The target is an SH3 domain-containing protein from Streptomyces.

Target sequence: MATAGALVLGGAVATASTASAAPNSKSCTSKPPAIDVHTYVETSNVKFRTGPSTKYTAKGLLTKGTKVYQPCQKGAWSYIKVTSGAHKGEKGWVAGQYLAIHMVLD

Starting binder sequence: GVEIPSILLKKAGYTYRNIGGRIVWYPKGEFSPELDLKLMIRHLKKVKVKSKKLRRSKRRAIKHLEEMLANQ

Predicted structure:
């Protein structure tokens, strides 16, 4: 993309720097164990974010015990839909270490 | 199979990350894509839990890991 790609991409810098779209699961790369698809926040004051890294804006805090639906993950990050509490119905991303999950052994 | 609840693994000093569709549990600060069974058994044996349910889960987890180690 010589100068032409730079022209259009340059004008779209704002789109690259903003997470304007609602959180979604498109960047997920994997699934949790089936036992963990419905789980809960295991620690207090967990930031849930618009995307799967600490660079994304926190949209709120989830309290310990908040129930979530976790259909998929990207690396250390879990995509969730909150199913209880103040943020019920909201979608976002949390660091997976703050969710109750299982190690599954065969 | 056996499912080890994350509370036991976290008390044992472990965290996880998803790598290429596989969940990998590793000691915090020492990422490794391969599970060291001897190390995990040693860490789990040090975990103290009060509930009968968690003690039973801990025993099942250690037993299963020891069986996996014996089959290497």
């Amino acid at each position: 993309m010589a100068t032409a790609g730079a022209l259009v991409l340059g004008g779209a810098v704002a789109t690259a720097s903003t997470a304007s779209a609602a959180p979604n699961s498109k960047s997920c790369t994997s699934k949790p164990p089936a036992i963990d698809v419905h789980t809960y926040v295991e620690t207090s004051n967990v930031k849930f974010r618009t995307g799967p890294s600490t660079k994304y804006t926190a949209k709120g805090l989830l309290t310990k015990g908040t129930k979530v639906y976790q259909p998929c993950q990207k690396g250390a990050w879990s995509y969730i839909k909150v199913t209880s509490g103040a943020h019920k119905g909201e979608k976002g991303w949390v660091a997976g270490q703050y969710l109750a999950i299982h190690m599954v052994l065969d | 199979g056996v499912e080890i609840p994350s509370i036991l693994l976290k008390k044992a000093g472990y965290t996880y990350r998803n790598i290429g569709g596989r969940i990998v549990w590793y000691p915090k600060g020492e990422f490794s894509p391969e599970l060291d069974l001897k190390l995990m058994i040693r860490h789990l044996k040090k975990v103290k839990v009060k509930s009968k349910k968690l003690r039973r889960s801990k025993r099942r987890a250690i037993k299963h890991l020891e069986e996996m180690l014996a089959n290497q």

Every structure and binding outcome described here is a computational prediction, not a measurement.

## Step 1: K28D

K28D leaves predicted binding about the same. The binder's K28 sits in a loop and only grazes target Q97, and aspartate makes no lasting contact. Reversing the charge seems to matter little this far out on the rim. The starting design remains the parent.

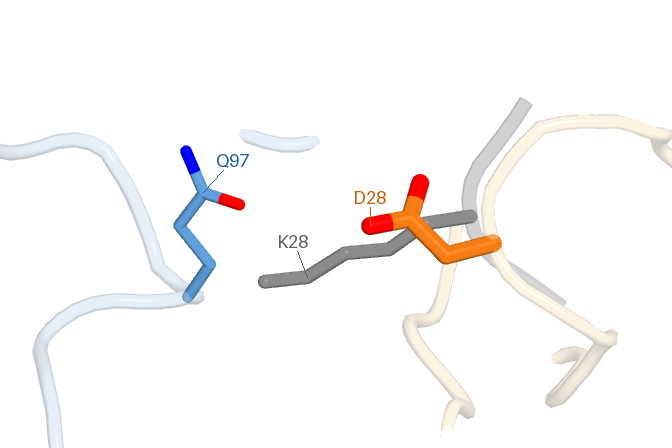
K28D beside target Q97, with the old side chain gray, the new one orange and target residues blue. In every panel, a dashed line is a polar contact in that particular model; the discussion ignores those that don't recur across predictions.

## Step 2: L65I

With L65I, predicted binding is essentially unchanged. Leucine in the binder's third helix rests against target L105, and so does isoleucine. The two are equally large and nonpolar, which probably makes them interchangeable here. The parent keeps L65.

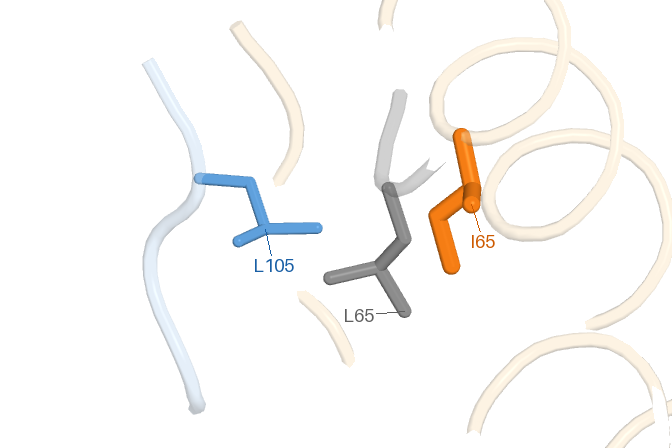
L65I with target L105.

## Step 3: I4W

I4W makes predicted binding much weaker. In the binder's first strand, I4 forms a backbone hydrogen bond with target M103 and lays its side chain against M103 and L105. With tryptophan, the binder cannot be placed reliably. The indole ring may be too bulky to fit while the strands stay paired. I4 stays.

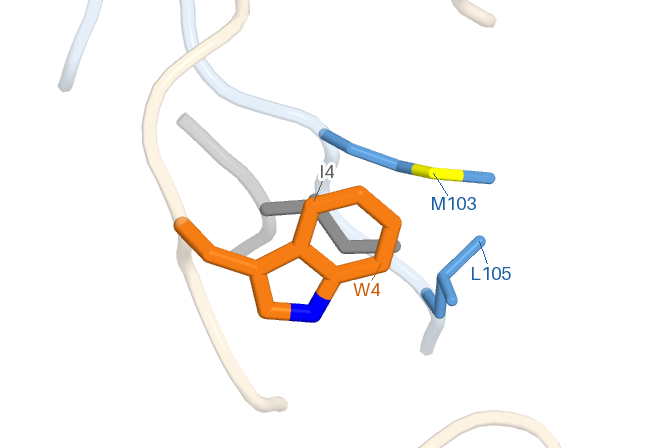
I4W with target M103 and L105.

## Step 4: I4E

Predicted binding is also much weaker with I4E, which is dropped. No dependable binding mode emerges, so the new contacts are unknown. Glutamate would put a charge against target M103 and L105, and burying a carboxylate without a partner is generally costly.

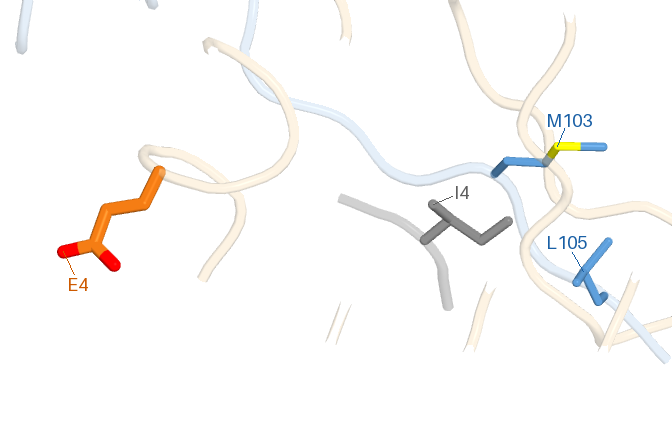
I4E laid onto the parent's pose, with target M103 and L105.

## Step 5: W25V

W25V greatly weakens predicted binding. From the binder's third strand, W25 covers target I101 and M103, whereas the valine variant has no trustworthy placement. Valine is nonpolar but probably too small to replace the broad ring, which may also support the binder's fold. The parent retains W25.

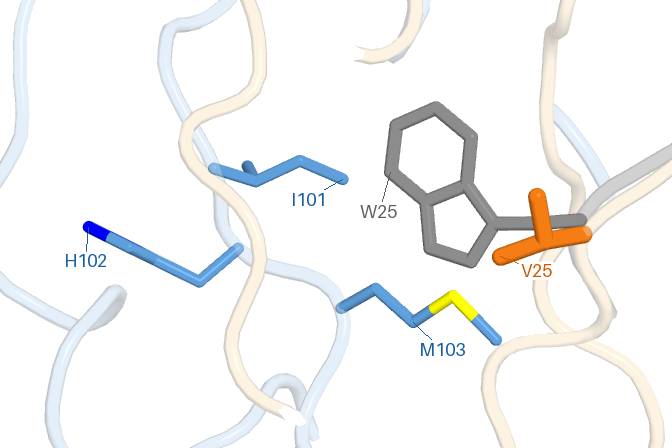
W25V laid onto the parent's pose, with target I101, H102 and M103.

## Step 6: I4R

I4R gives much weaker predicted binding and is discarded. The prediction again fails to settle on a complex. With both charges and a large ring faring badly, the site beside target M103 and L105 appears to need the compact hydrocarbon shape that isoleucine offers.

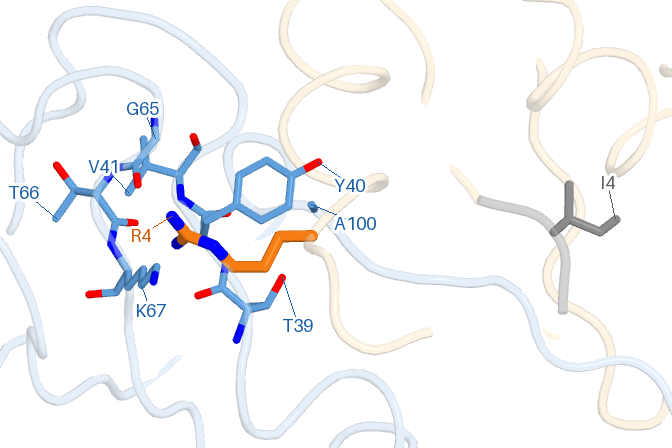
I4R laid onto the parent's pose, with target residues including T39, Y40, V41 and A100.

## Step 7: L9Q

Predicted binding becomes far weaker with L9Q. L9, in the binder's first helix, leans on target M103, and with glutamine the binder's position is uncertain. A polar amide is probably a poor substitute for leucine's nonpolar surface against methionine. The mutation is not kept.

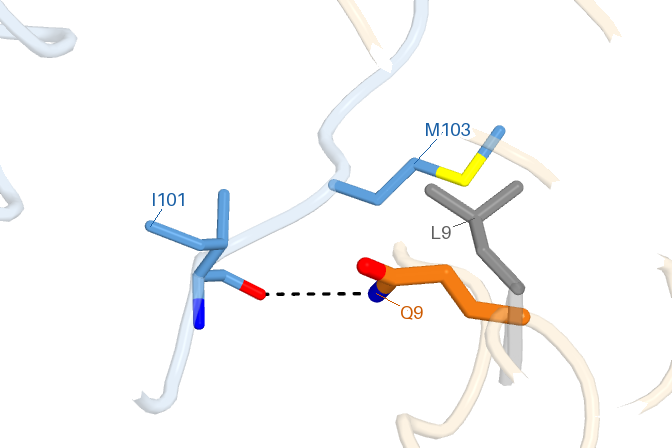
L9Q with target I101 and M103.

## Step 8: L9I

L9I has no clear effect on predicted binding. Isoleucine preserves the contact with target M103, suggesting that a nonpolar side chain of leucine's size is sufficient. Elsewhere, binder N18 gains a hydrogen bond to the backbone of target K31, while binder V2, P5 and N18 stop nestling against target L105, H102 and G75, respectively. The parent keeps L9.

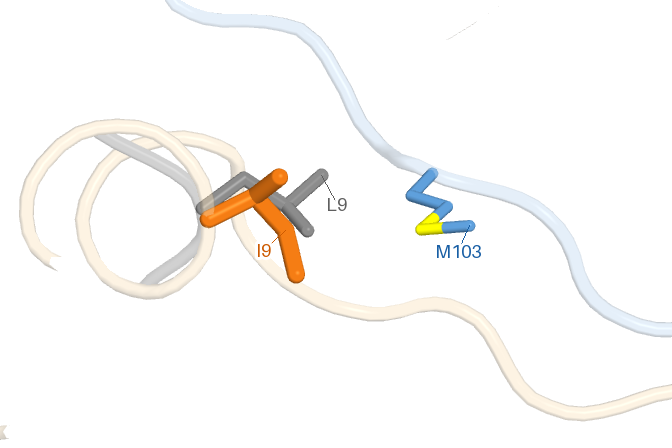
L9I with target M103.

## Step 9: G21N

G21N makes predicted binding stronger. Glycine in this binder loop just brushes target S30, and asparagine lightly touches both T29 and S30. Meanwhile, binder Y16 loses its hydrogen bond to the backbone of target G96. These contacts do not explain the gain, though asparagine often suits turns and might steady the loop. The G21N design becomes the parent.

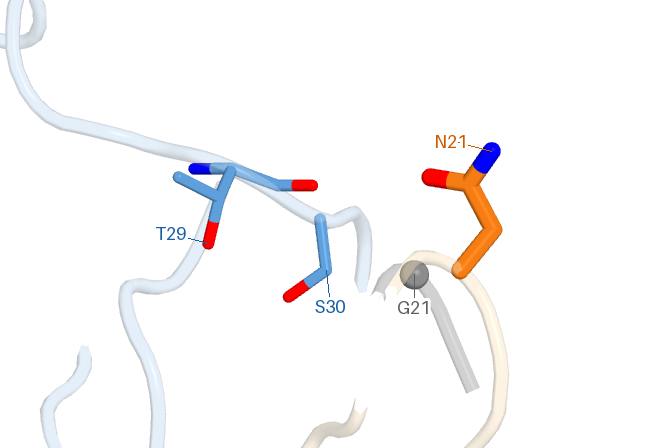
G21N with target T29 and S30.

## Step 10: Y16F

Predicted binding holds about level with Y16F. In the binder's second strand, Y16 hydrogen-bonds to target Q73 and lies against G96 and I101. Phenylalanine gives up the bond but keeps the ring contacts, so the hydroxyl appears dispensable. The parent is unchanged.

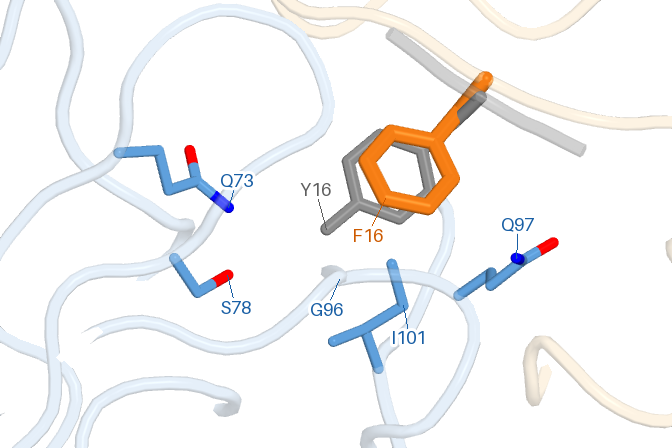
Y16F with target Q73, S78, G96, Q97 and I101.

## Step 11: I4H

I4H leaves predicted binding much weaker and is set aside. As with the earlier replacements of binder I4, no reliable complex results. Histidine's flat, polar ring probably cannot reproduce the snug fit of isoleucine against target M103 and L105.

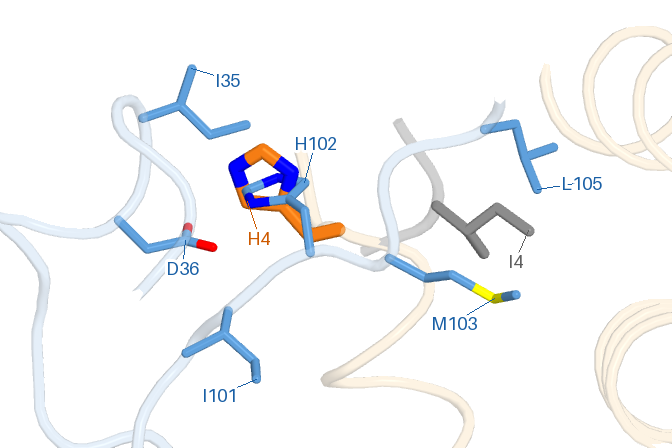
I4H laid onto the parent's pose, with target residues including H102, M103 and L105.

## Step 12: L9A

With L9A, predicted binding is far weaker. Alanine does not hold leucine's contact with target M103, which binder Y14 now touches. Binder Y16 trades its hydrogen bond to target Q73 for contacts with Q97, and binder N18 loses contacts with target S30 and Q73. Shortening the side chain seems to leave a gap that disturbs the wider interface. L9 stays.

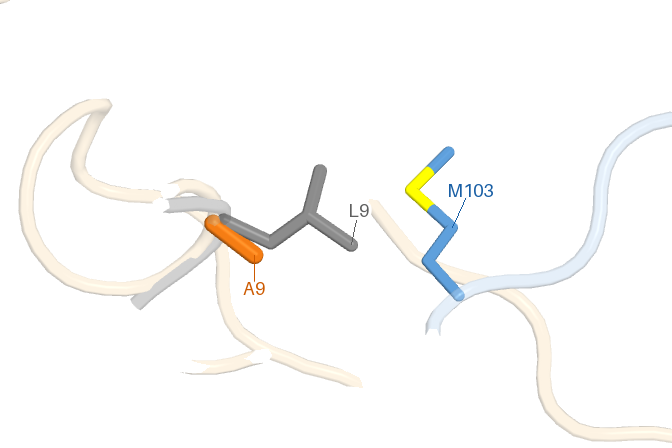
L9A with target M103.

## Step 13: T15I

Predicted binding is stronger with T15I. Threonine and isoleucine alike only skim target Q97 from the binder's second strand, but nearby binder R17 gains a contact with target A76. Isoleucine favors strands and may help position this segment, although the benefit is not explained by its own contact. The parent now carries T15I/G21N.

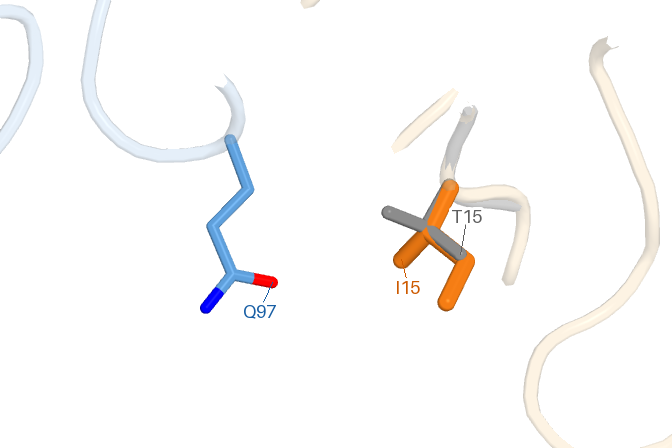
T15I with target Q97.

## Step 14: P5N

P5N sharply weakens predicted binding. Proline, at the end of the binder's first strand, sits against target H102, while asparagine makes only glancing contact with I101 and H102. Binder R17 also loses target A76. The proline ring likely supplies both a contact surface and a rigid backbone leading into the helix. P5 is retained.

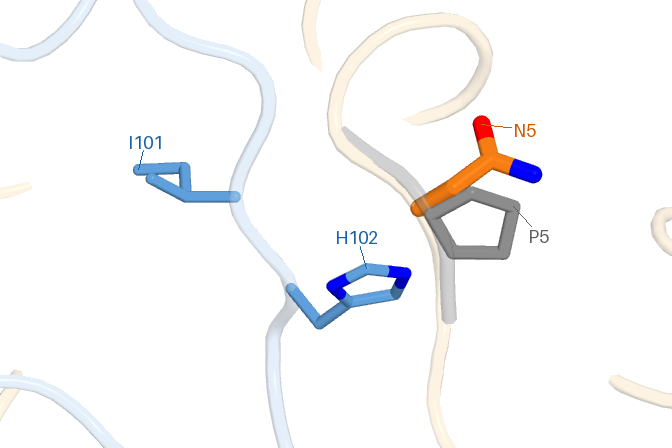
P5N with target I101 and H102.

## Step 15: W25S

Much weaker predicted binding follows W25S. Serine does not maintain tryptophan's contacts with target I101 and M103, and the binder shifts on the target. Binder K10 no longer rests against target Q97, and binder Y16 loses target Q73 and G96. Together with W25V, this suggests that the position needs a large side chain. The mutation is dropped.

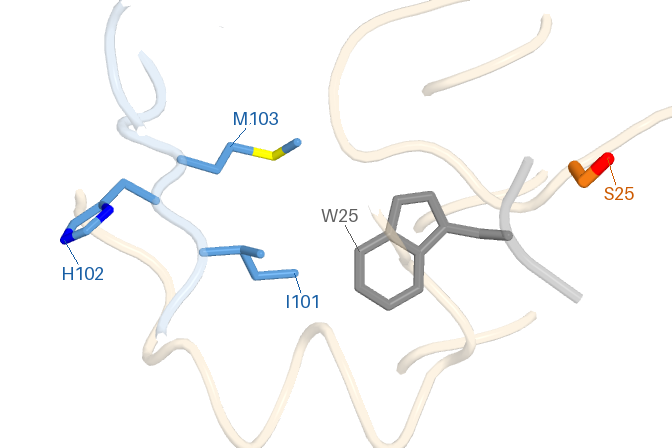
W25S with target I101, H102 and M103.

## Step 16: E3I

E3I makes predicted binding much weaker, so E3 stays. In the binder's first strand, both side chains lie against target I35 and H102. The losses appear elsewhere: binder R17 leaves target A76, and binder N18 and H64 lose hydrogen bonds to the backbones of target G75 and D106, respectively. The local contacts do not reveal why.

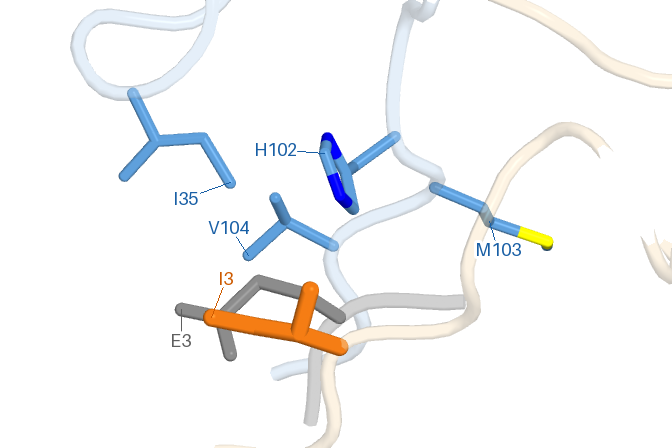
E3I with target I35, H102, M103 and V104.

## Step 17: L65F

Predicted binding is weaker with L65F. Phenylalanine still meets target L105, but distant contacts rearrange. Binder Y16 picks up target A76 and Q97, and binder I23 picks up target G75, while binder R17 and N18 lose target A76 and S30, respectively. Since isoleucine is tolerated here, the larger ring may be nudging the binder out of place. The parent keeps L65.

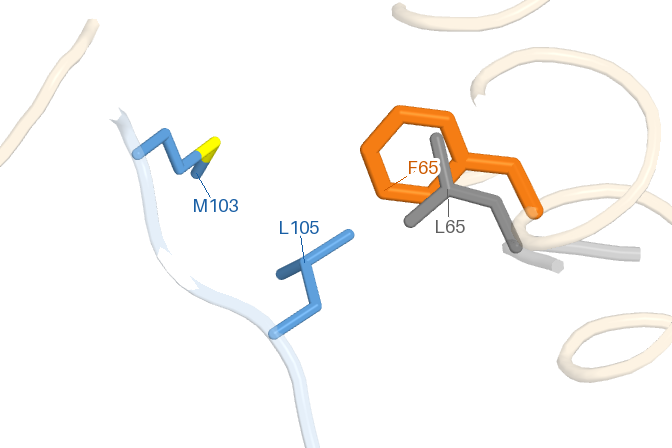
L65F with target M103 and L105.

## Step 18: L9A

On the T15I/G21N parent, L9A again gives far weaker predicted binding. Alanine does reach target M103 this time, and binder Y14 also moves against it. Binder Y16 and I23 gain target Q97 and Q73, respectively, but binder K10 loses its close fit with Q97, R17 loses target A76, and N18 loses its hydrogen bond to target S30. Merely touching M103 seems no substitute for leucine's bulk. The mutation is not kept.

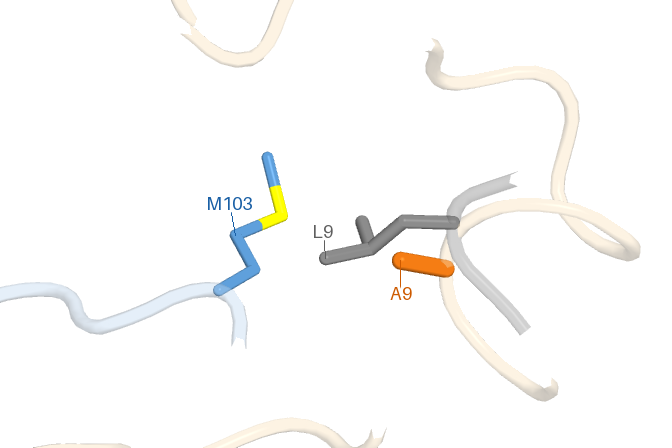
L9A with target M103.

## The resulting design

The best design overall is T15I/G21N. Its predicted binding is much stronger than that of the starting design, and its interface is modelled with confidence.

Final binder sequence: GVEIPSILLKKAGYIYRNIGNRIVWYPKGEFSPELDLKLMIRHLKKVKVKSKKLRRSKRRAIKHLEEMLANQ

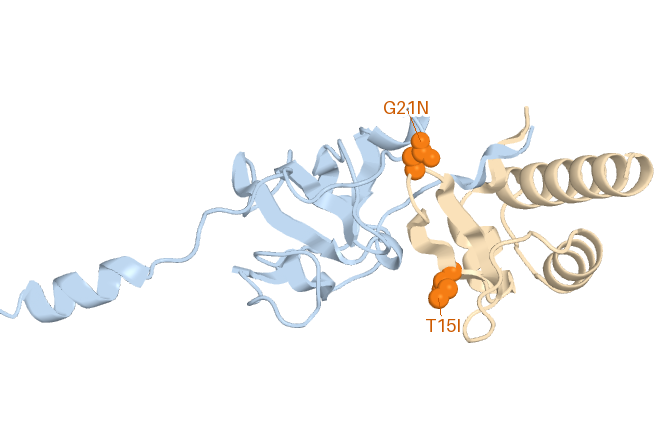
The final complex, with the target pale blue, the binder pale orange and the side chains that differ from the start as orange spheres.

## What this target wants

The predictions favor a binder that pairs its backbone with target I101, M103 and L105, here through S6, I4 and V2, and covers those nonpolar side chains closely. On the binder, they favor isoleucine at position 4, leucine or isoleucine at 9 and 65, and tryptophan at 25. Binder E3 and P5 are preferred beside target H102, and either tyrosine or phenylalanine serves at binder position 16, against target G96 and I101.

Polar contacts surround this core. Binder S6 and K10 engage target E42, the latter through a salt bridge, and binder N18 hydrogen-bonds to target S30, Q73 and G75. Binder L35 and M40 add cover for target M103, as H64 and M68 do for L105. None of these positions is mutated, so their individual importance is untested.

The predicted gains come from the binder's rim, with isoleucine at 15 and asparagine at 21, although neither touches the target much. The changes to avoid are charges or rings at position 4, small or polar side chains at 9 and 25, isoleucine at 3, asparagine at 5 and, less severely, phenylalanine at 65.